User: The target is a RelE/StbE family addiction module toxin from Cruoricaptor ignavus: MAEIEIFWSEIAINQRKDIVKYWNKRNGNSNYSNRLNRLINKKLNTVKLHPKIGTLIENFDARMLHIENFGLVYQLKTNQVRILAFWDQRQDPEKLLEC

The starting nanobody, numbered sequentially, is: QVQLQESGGGLVQAGGSLRLSCAASGYTFSLLVMGWYRQAPGKEREFVAAITIFGRTAYADSVKGRFTISRDNAKNTVYLQMNSLKPEDTAVYYCAAVSILENRKKYWGQGTQVTVSS

This is the structural model for those sequences.
Amino acid sequence: MAEIEIFWSEIAINQRKDIVKYWNKRNGNSNYSNRLNRLINKKLNTVKLHPKIGTLIENFDARMLHIENFGLVYQLKTNQVRILAFWDQRQDPEKLLEC
Amino acid sequence: QVQLQESGGGLVQAGGSLRLSCAASGYTFSLLVMGWYRQAPGKEREFVAAITIFGRTAYADSVKGRFTISRDNAKNTVYLQMNSLKPEDTAVYYCAAVSILENRKKYWGQGTQVTVSS
């Protein structure tokens, strides 16, 4: 049985790294970011077993699911789950528009 | 390619209200962070309001309590409800969008004029 591989897009990798940097700086330690990484890994293991668990995005070939206050957008390909975005839904909307 | 078209601008007396609309096409609207900027003659373009894909909003201090941004994903449209308008709100209003799936690319509309007379 082929195992499903997880692939993170460059954009999603940078989004995740920025979130980890933000919380490590804000807290002065890595406790929260380490817990978040464990939750991400747990959720992705669930997606490997049940790839269609995320909610379909209308008119787009991808799915969305939540990890606490974060959104994760992923796409199913042959034997692969591609993470397209990882997003803090509490992030300041003005800063998001600044790019 | 995201295409943005504003509408709803016009002339209104101070104290009045106006609703701007921005229709988006060429991209999945539910993946766009949407916003409004404005530019008065001789001034730099300034932030007005923004709304994320999850509905979280932010406003410039000068419009808080008077303006409301909202979105209707079924109509691929973002709105700016402008109440208690002041002459200082006179500007060209621009719709803006950023995709959560794209790196450092902001899309702009062509603008709609809002003029508030005293």
């Amino acid at each position: 049985m082929a195992e499903i591989e997880i692939f993170w897009s460059e954009i999603a990798i940078n989004q995740r790294k920025d979130i980890v940097k933000y919380w490590n700086k804000r807290n002065g330690n890595s406790n929260y970011s380490n817990r978040l990484n464990r939750l991400i890994n747990k959720k992705l293991n669930t997606v490997k077993l049940h790839p269609k668990i995320g909610t379909l995005i209308e008119n787009f070939d991808a799915r969305m699911l939540h990890i606490e206050n974060f959104g994760l957008v992923y796409q199913l390909k042959t034997n692969q789950v591609r993470i397209l975005a990882f997003w803090d839904q509490r992030q300041d909307p003005e800063k998001l528009l600044e790019c | 390619q995201v295409q943005l078209q504003e509408s709803g601008g016009g002339l209104v007396q101070a104290g009045g209200s106006l609703r701007l609309s921005c229709a988006a096409s060429g991209y999945t609207f539910s993946l766009l962070v949407m916003g409004w900027y404005r530019q008065a003659p001789g001034k730099e373009r300034e932030f007005v309001a923004a709304i994320t894909i999850f509905g979280r909003t932010a406003y410039a201090d000068s419009v808080k309590g008077r303006f409301t941004i909202s979105r209707d994903n079924a109509k691929n449209t973002v709105y700016l409800q402008m109440n208690s308008l002041k002459p200082e709100d006179t500007a060209v209003y621009y719709c803006a969008a950023v995709s959560i799936l794209e790196n450092r690319k902001k899309y702009w509309g062509q603008g709609t004029q809002v003029t508030v007379s005293s």

Where does it sit?

Advisor: Its CDR1 meets the target's loop at I57 and F60. CDR2 lies over target strand residues M64 and W87 and the stretch from Q89 to P93. CDR3 reaches the target's I11, Q15 and the tail around L97. All structures and binding outcomes here are computed, not measured.

User: Is a candidate with R56->F and K105->Q tighter or looser than the start?

Advisor: Looser, as predicted. In CDR2, R56 hydrogen-bonds to the target's R90 backbone and lies against P93. Phenylalanine cannot donate that bond and meets only target Q89, a likely cost. Position 105 stays peripheral.

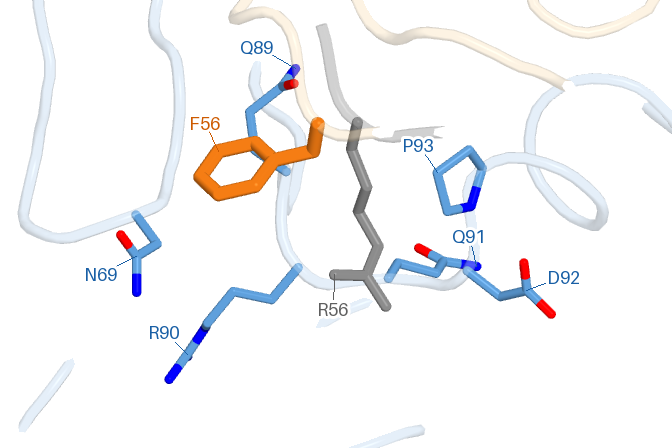
R56->F near target Q89, R90 and P93, with the old side chain gray, the new orange and the target blue. The close-ups each come from a single predicted structure, whose polar contacts are dashed; the discussion ignores those that don't recur across predictions.

User: Imagine R56->N with A96->Q. How does affinity compare?

Advisor: Predicted affinity is far lower. The shorter N56 bonds to the target's Q89 backbone but leaves R90 and P93. CDR3's Q96 gains a backbone bond to target L97, while neighbouring contacts with target C99 and I11 disappear.

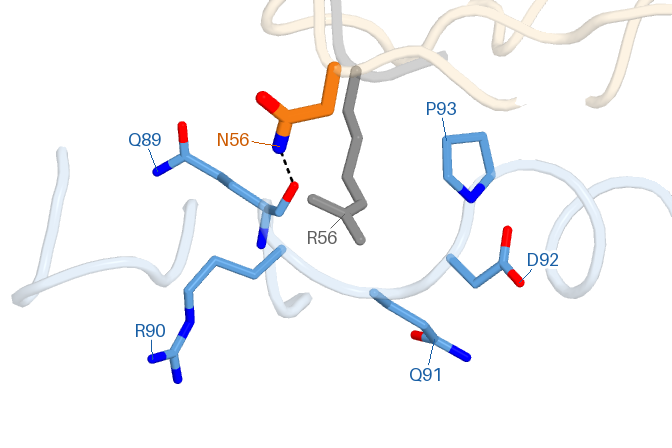
R56->N beside target Q89 to P93.

User: Is V33->L with I53->V an improvement?

Advisor: No, a predicted step backward. CDR1's V33 touches target L96 and L97; the longer leucine keeps only L96, suggesting a poorer fit. V53 in CDR2 still meets target W87.

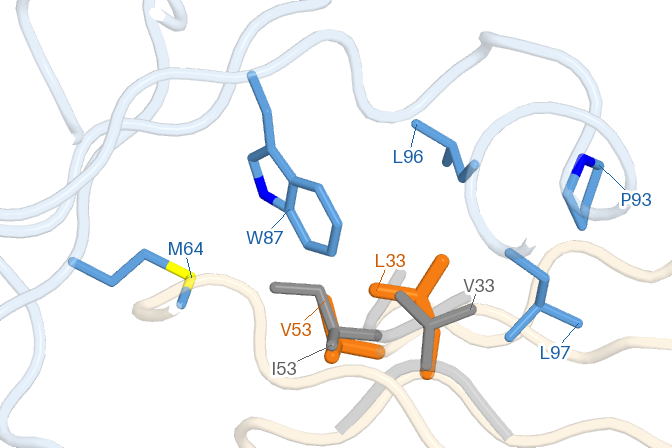
V33->L and I53->V near target W87, L96 and L97.

User: Do L31->W and F54->Y tighten or loosen binding?

Advisor: They loosen it greatly in the model. W31 keeps target I57 and F60 and adds A62, V73 and L84, while Y54 trades target H66 and Q89 for I57. The bulkier pair may push the loops out of place.

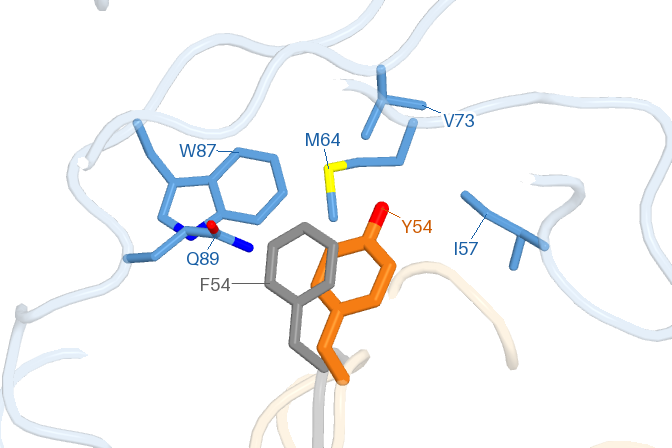
F54->Y near target I57, M64 and W87, with the old binder overlaid on the new pose.

User: How does affinity compare with F54->L, R56->T and E102->A?

Advisor: It is predicted lower. L54 gives up target H66 and W87, and T56 keeps target P93 but loses the R90 bond. Position 102 only grazes target I11 either way.

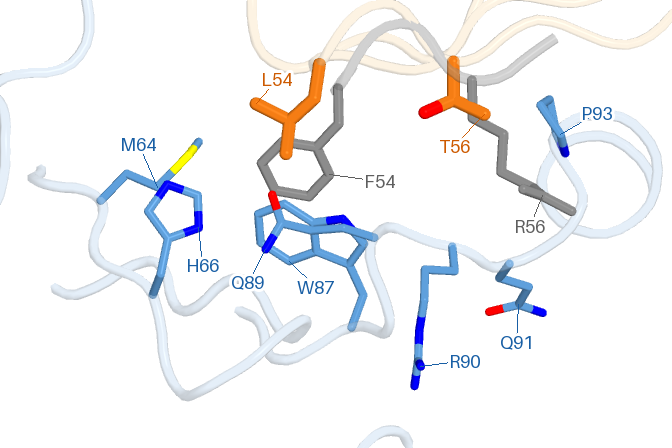
F54->L and R56->T near target M64, W87 and R90.

User: Do L31->F and L101->A improve things?

Advisor: No, they are a computed setback. Both leucines touch target F60, but F31 finds no lasting contact and A101 leaves F60 and L84. Binder I100 also loses target Q15 and W87, so this hydrophobic patch may steady CDR3.

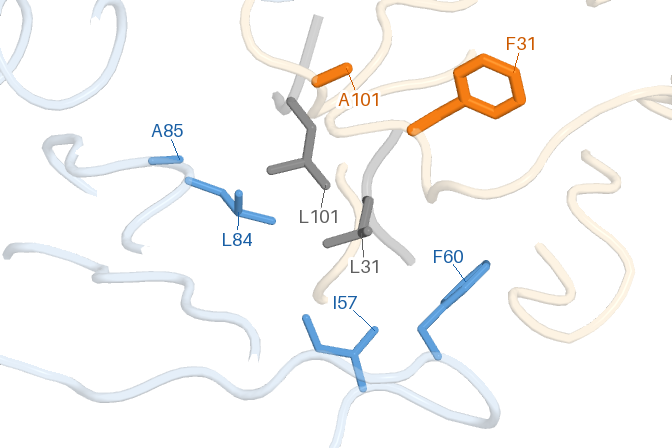
L31->F and L101->A near target I57, F60 and L84.

User: Tighter or looser with F54->K and R104->W?

Advisor: Neither; predicted affinity is about level. K54 keeps target H66 and Q89 but drops M64 and W87. W104 exchanges a bond to target C99 for contact with W87 and L96, perhaps compensating.

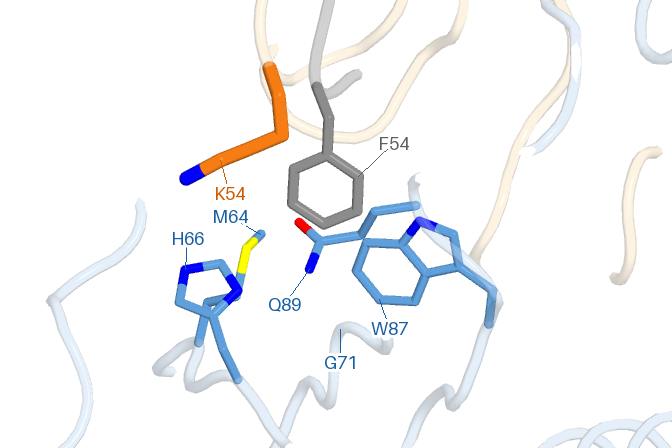
F54->K near target M64, H66 and Q89.

User: Imagine T28->P, N103->D and K106->R. What happens to affinity?

Advisor: It is predicted higher, making this the current lead. P28 still meets target F60, R106 keeps the bond to the target's L97 backbone, and D103 draws back from target I11. Contacts don't explain the gain, though proline may stiffen CDR1. Binder R104 loses its bond to target C99, so that bond looks dispensable.

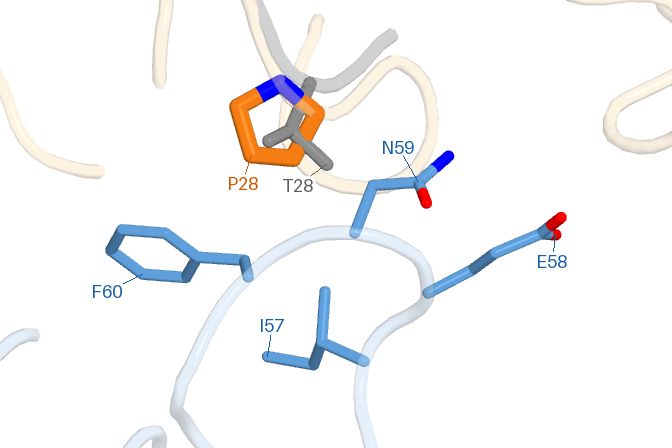
T28->P beside target I57 to F60.

User: Is M34->L with F54->Y an improvement on the current lead?

Advisor: No, it is predicted on par, so the lead stands. Y54 keeps target M64, H66 and Q89 and regains W87; position 34 stays marginal. Tyrosine being tolerated here casts suspicion on W31 in the earlier pairing.

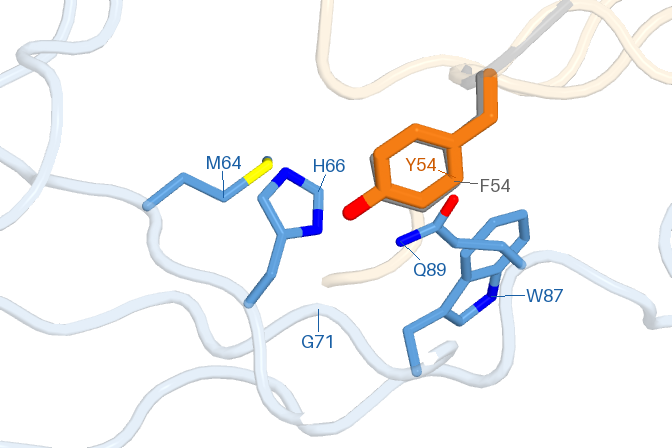
F54->Y near target M64, H66 and W87.

User: Is F54->P with D103->A tighter or looser?

Advisor: Tighter in the model, and it becomes the current lead. P54 leaves target M64 and H66, keeping only Q89, while A103 still just brushes target I11. No contact is gained; proline may favor a suitable CDR2 turn, but neither swap is isolated.

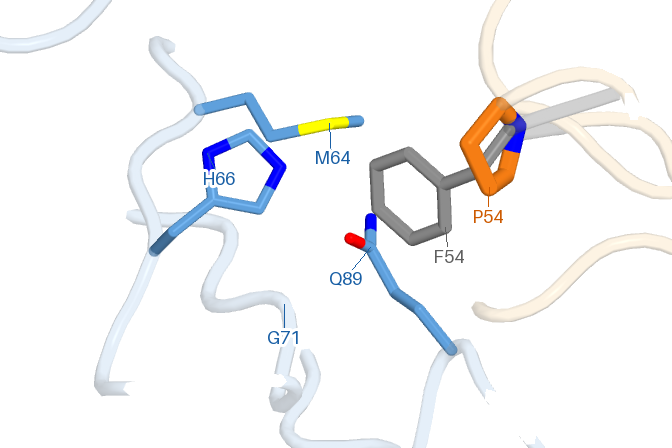
F54->P near target M64, H66 and Q89.

User: How does affinity compare after T52->S and A103->E?

Advisor: Predicted affinity rises, and both swaps join the current lead. S52 keeps target P93, which binder V33 now also reaches, possibly because serine leaves more room. The longer E103 rests against target I11.

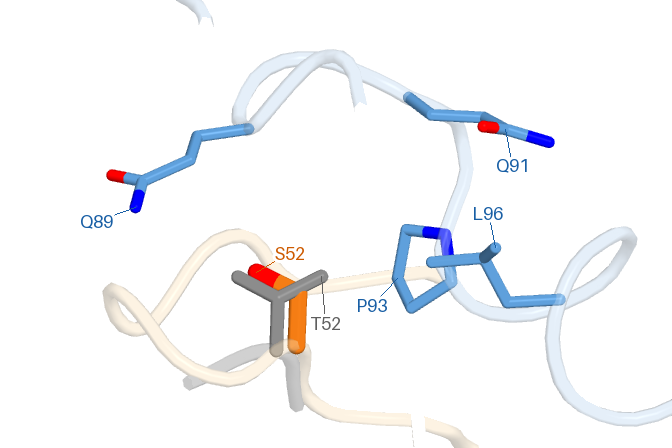
T52->S near target P93 and L96.

User: Are R56->H, R104->W and K105->R an improvement?

Advisor: No, a large predicted step backward. H56 loses the bond to target R90 and only skims P93, and R105 has no stable partner. W104 reaches target W87 and L96, as it does in the level candidate, so losing R56 is a likelier cause.

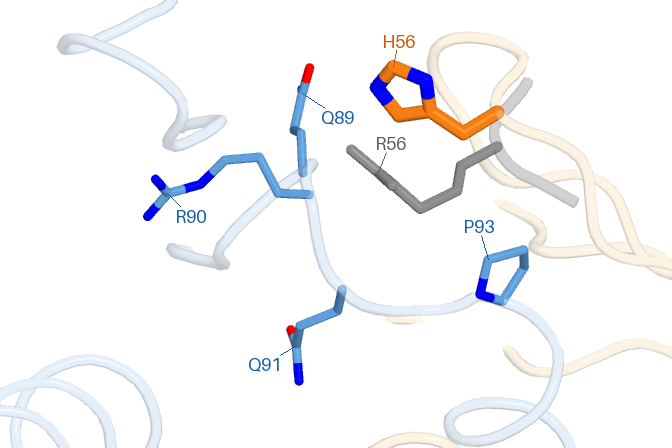
R56->H near target Q89, R90 and P93.

User: Tighter or looser with A50->F, R56->A and E103->L?

Advisor: Far looser by prediction, with no reliable placement from which to read contacts. CDR2's small A50 sits against target P93 and L97, where a ring may not fit. Alanine at 56 also removes the group that bonds to target R90.

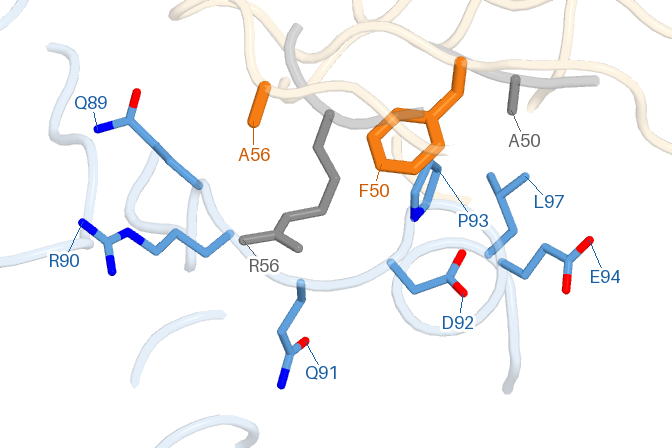
A50->F and R56->A near target R90, P93 and L97.

User: Imagine P28->N with A97->F. How does affinity compare?

Advisor: It is modelled as lower. The lead's P28 touches target I57 and F60, whereas the polar asparagine keeps only F60. Binder F97 adds bulk with hardly any contact, and binder L101 loses target V73.

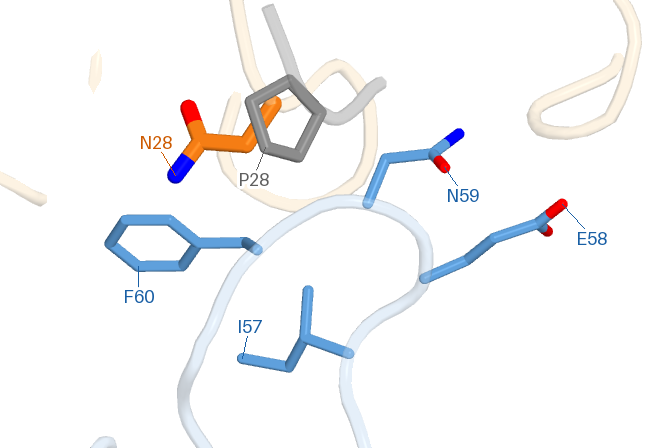
P28->N beside target I57 and F60.

User: Is I100->F with K105->R an improvement?

Advisor: No, predicted binding is much worse. F100 keeps target W87 and adds L96, but its backbone bond to target Q15 goes, as does binder E103's contact with target I11. The ring may displace CDR3. R105 remains peripheral.

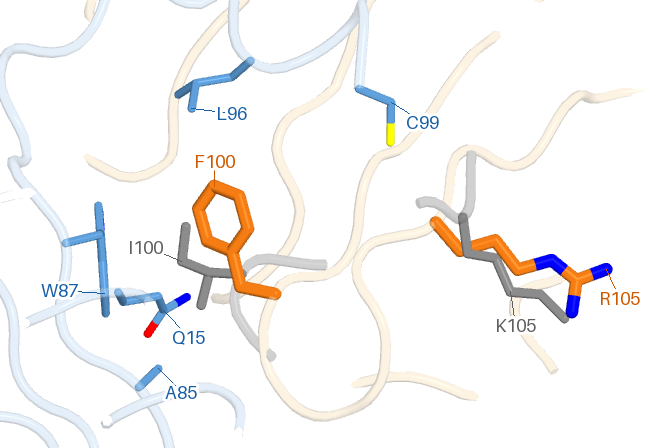
I100->F and K105->R near target Q15, W87 and C99.

User: Do P54->L, V98->R and K105->D tighten or loosen binding?

Advisor: They loosen it sharply in the model. L54 still meets target Q89, and D105 has no steady partner. R98 bonds to the target's L96 and E98 backbones but leaves C99, while binder A50 loses target L97 and S52 loses target P93. A long, charged side chain may disturb this nonpolar seam.

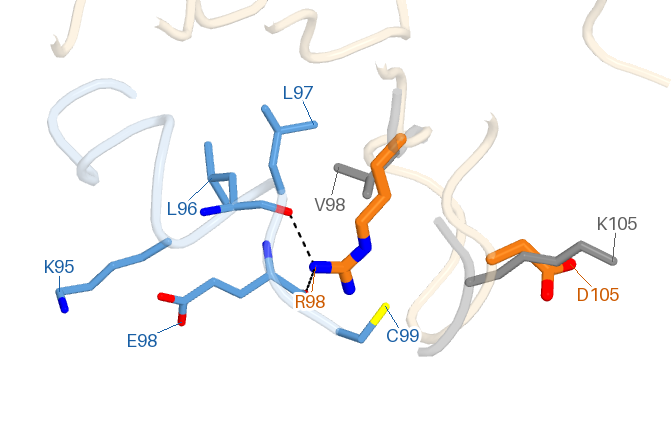
V98->R and K105->D beside target K95 to C99.

User: Which design comes out best?

Advisor: The one carrying T28->P, T52->S, F54->P, N103->E and K106->R. It has a confidently modelled interface and is predicted to bind far better than the start: QVQLQESGGGLVQAGGSLRLSCAASGYPFSLLVMGWYRQAPGKEREFVAAISIPGRTAYADSVKGRFTISRDNAKNTVYLQMNSLKPEDTAVYYCAAVSILEERKRYWGQGTQVTVSS

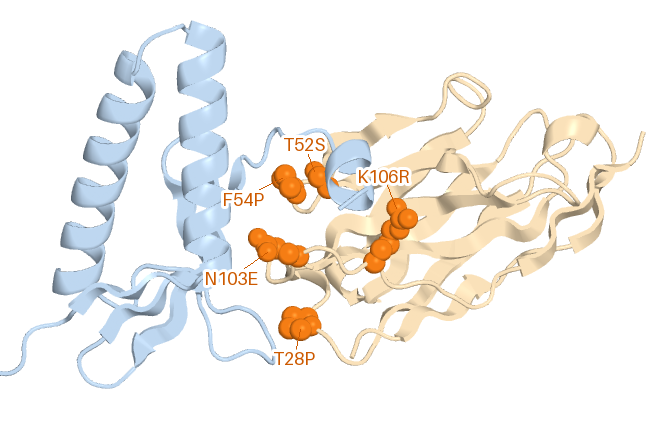
The final complex, target pale blue and binder pale orange, with changed side chains as orange spheres.

User: What does this target want from a binder?

Advisor: The predictions favor compact side chains around its P93, L96 and L97: binder V33, A50, S52 and V98. They favor binder P28, L31 and L101 against its F60 patch, and I53 and I100 against its W87.

The favored polar anchors are binder R56 to the target's R90 backbone, the I100 backbone to target Q15, and arginine or lysine at 106 to the target's L97 backbone. Binder 54 needs no aromatic ring, with proline in the best design, and glutamate at 103 reaches target I11.

The predictions argue against replacing R56 or enlarging binder 31, 33, 50, 98 or 100, even where that adds contacts. Because every candidate combines swaps, each single-position preference remains an inference.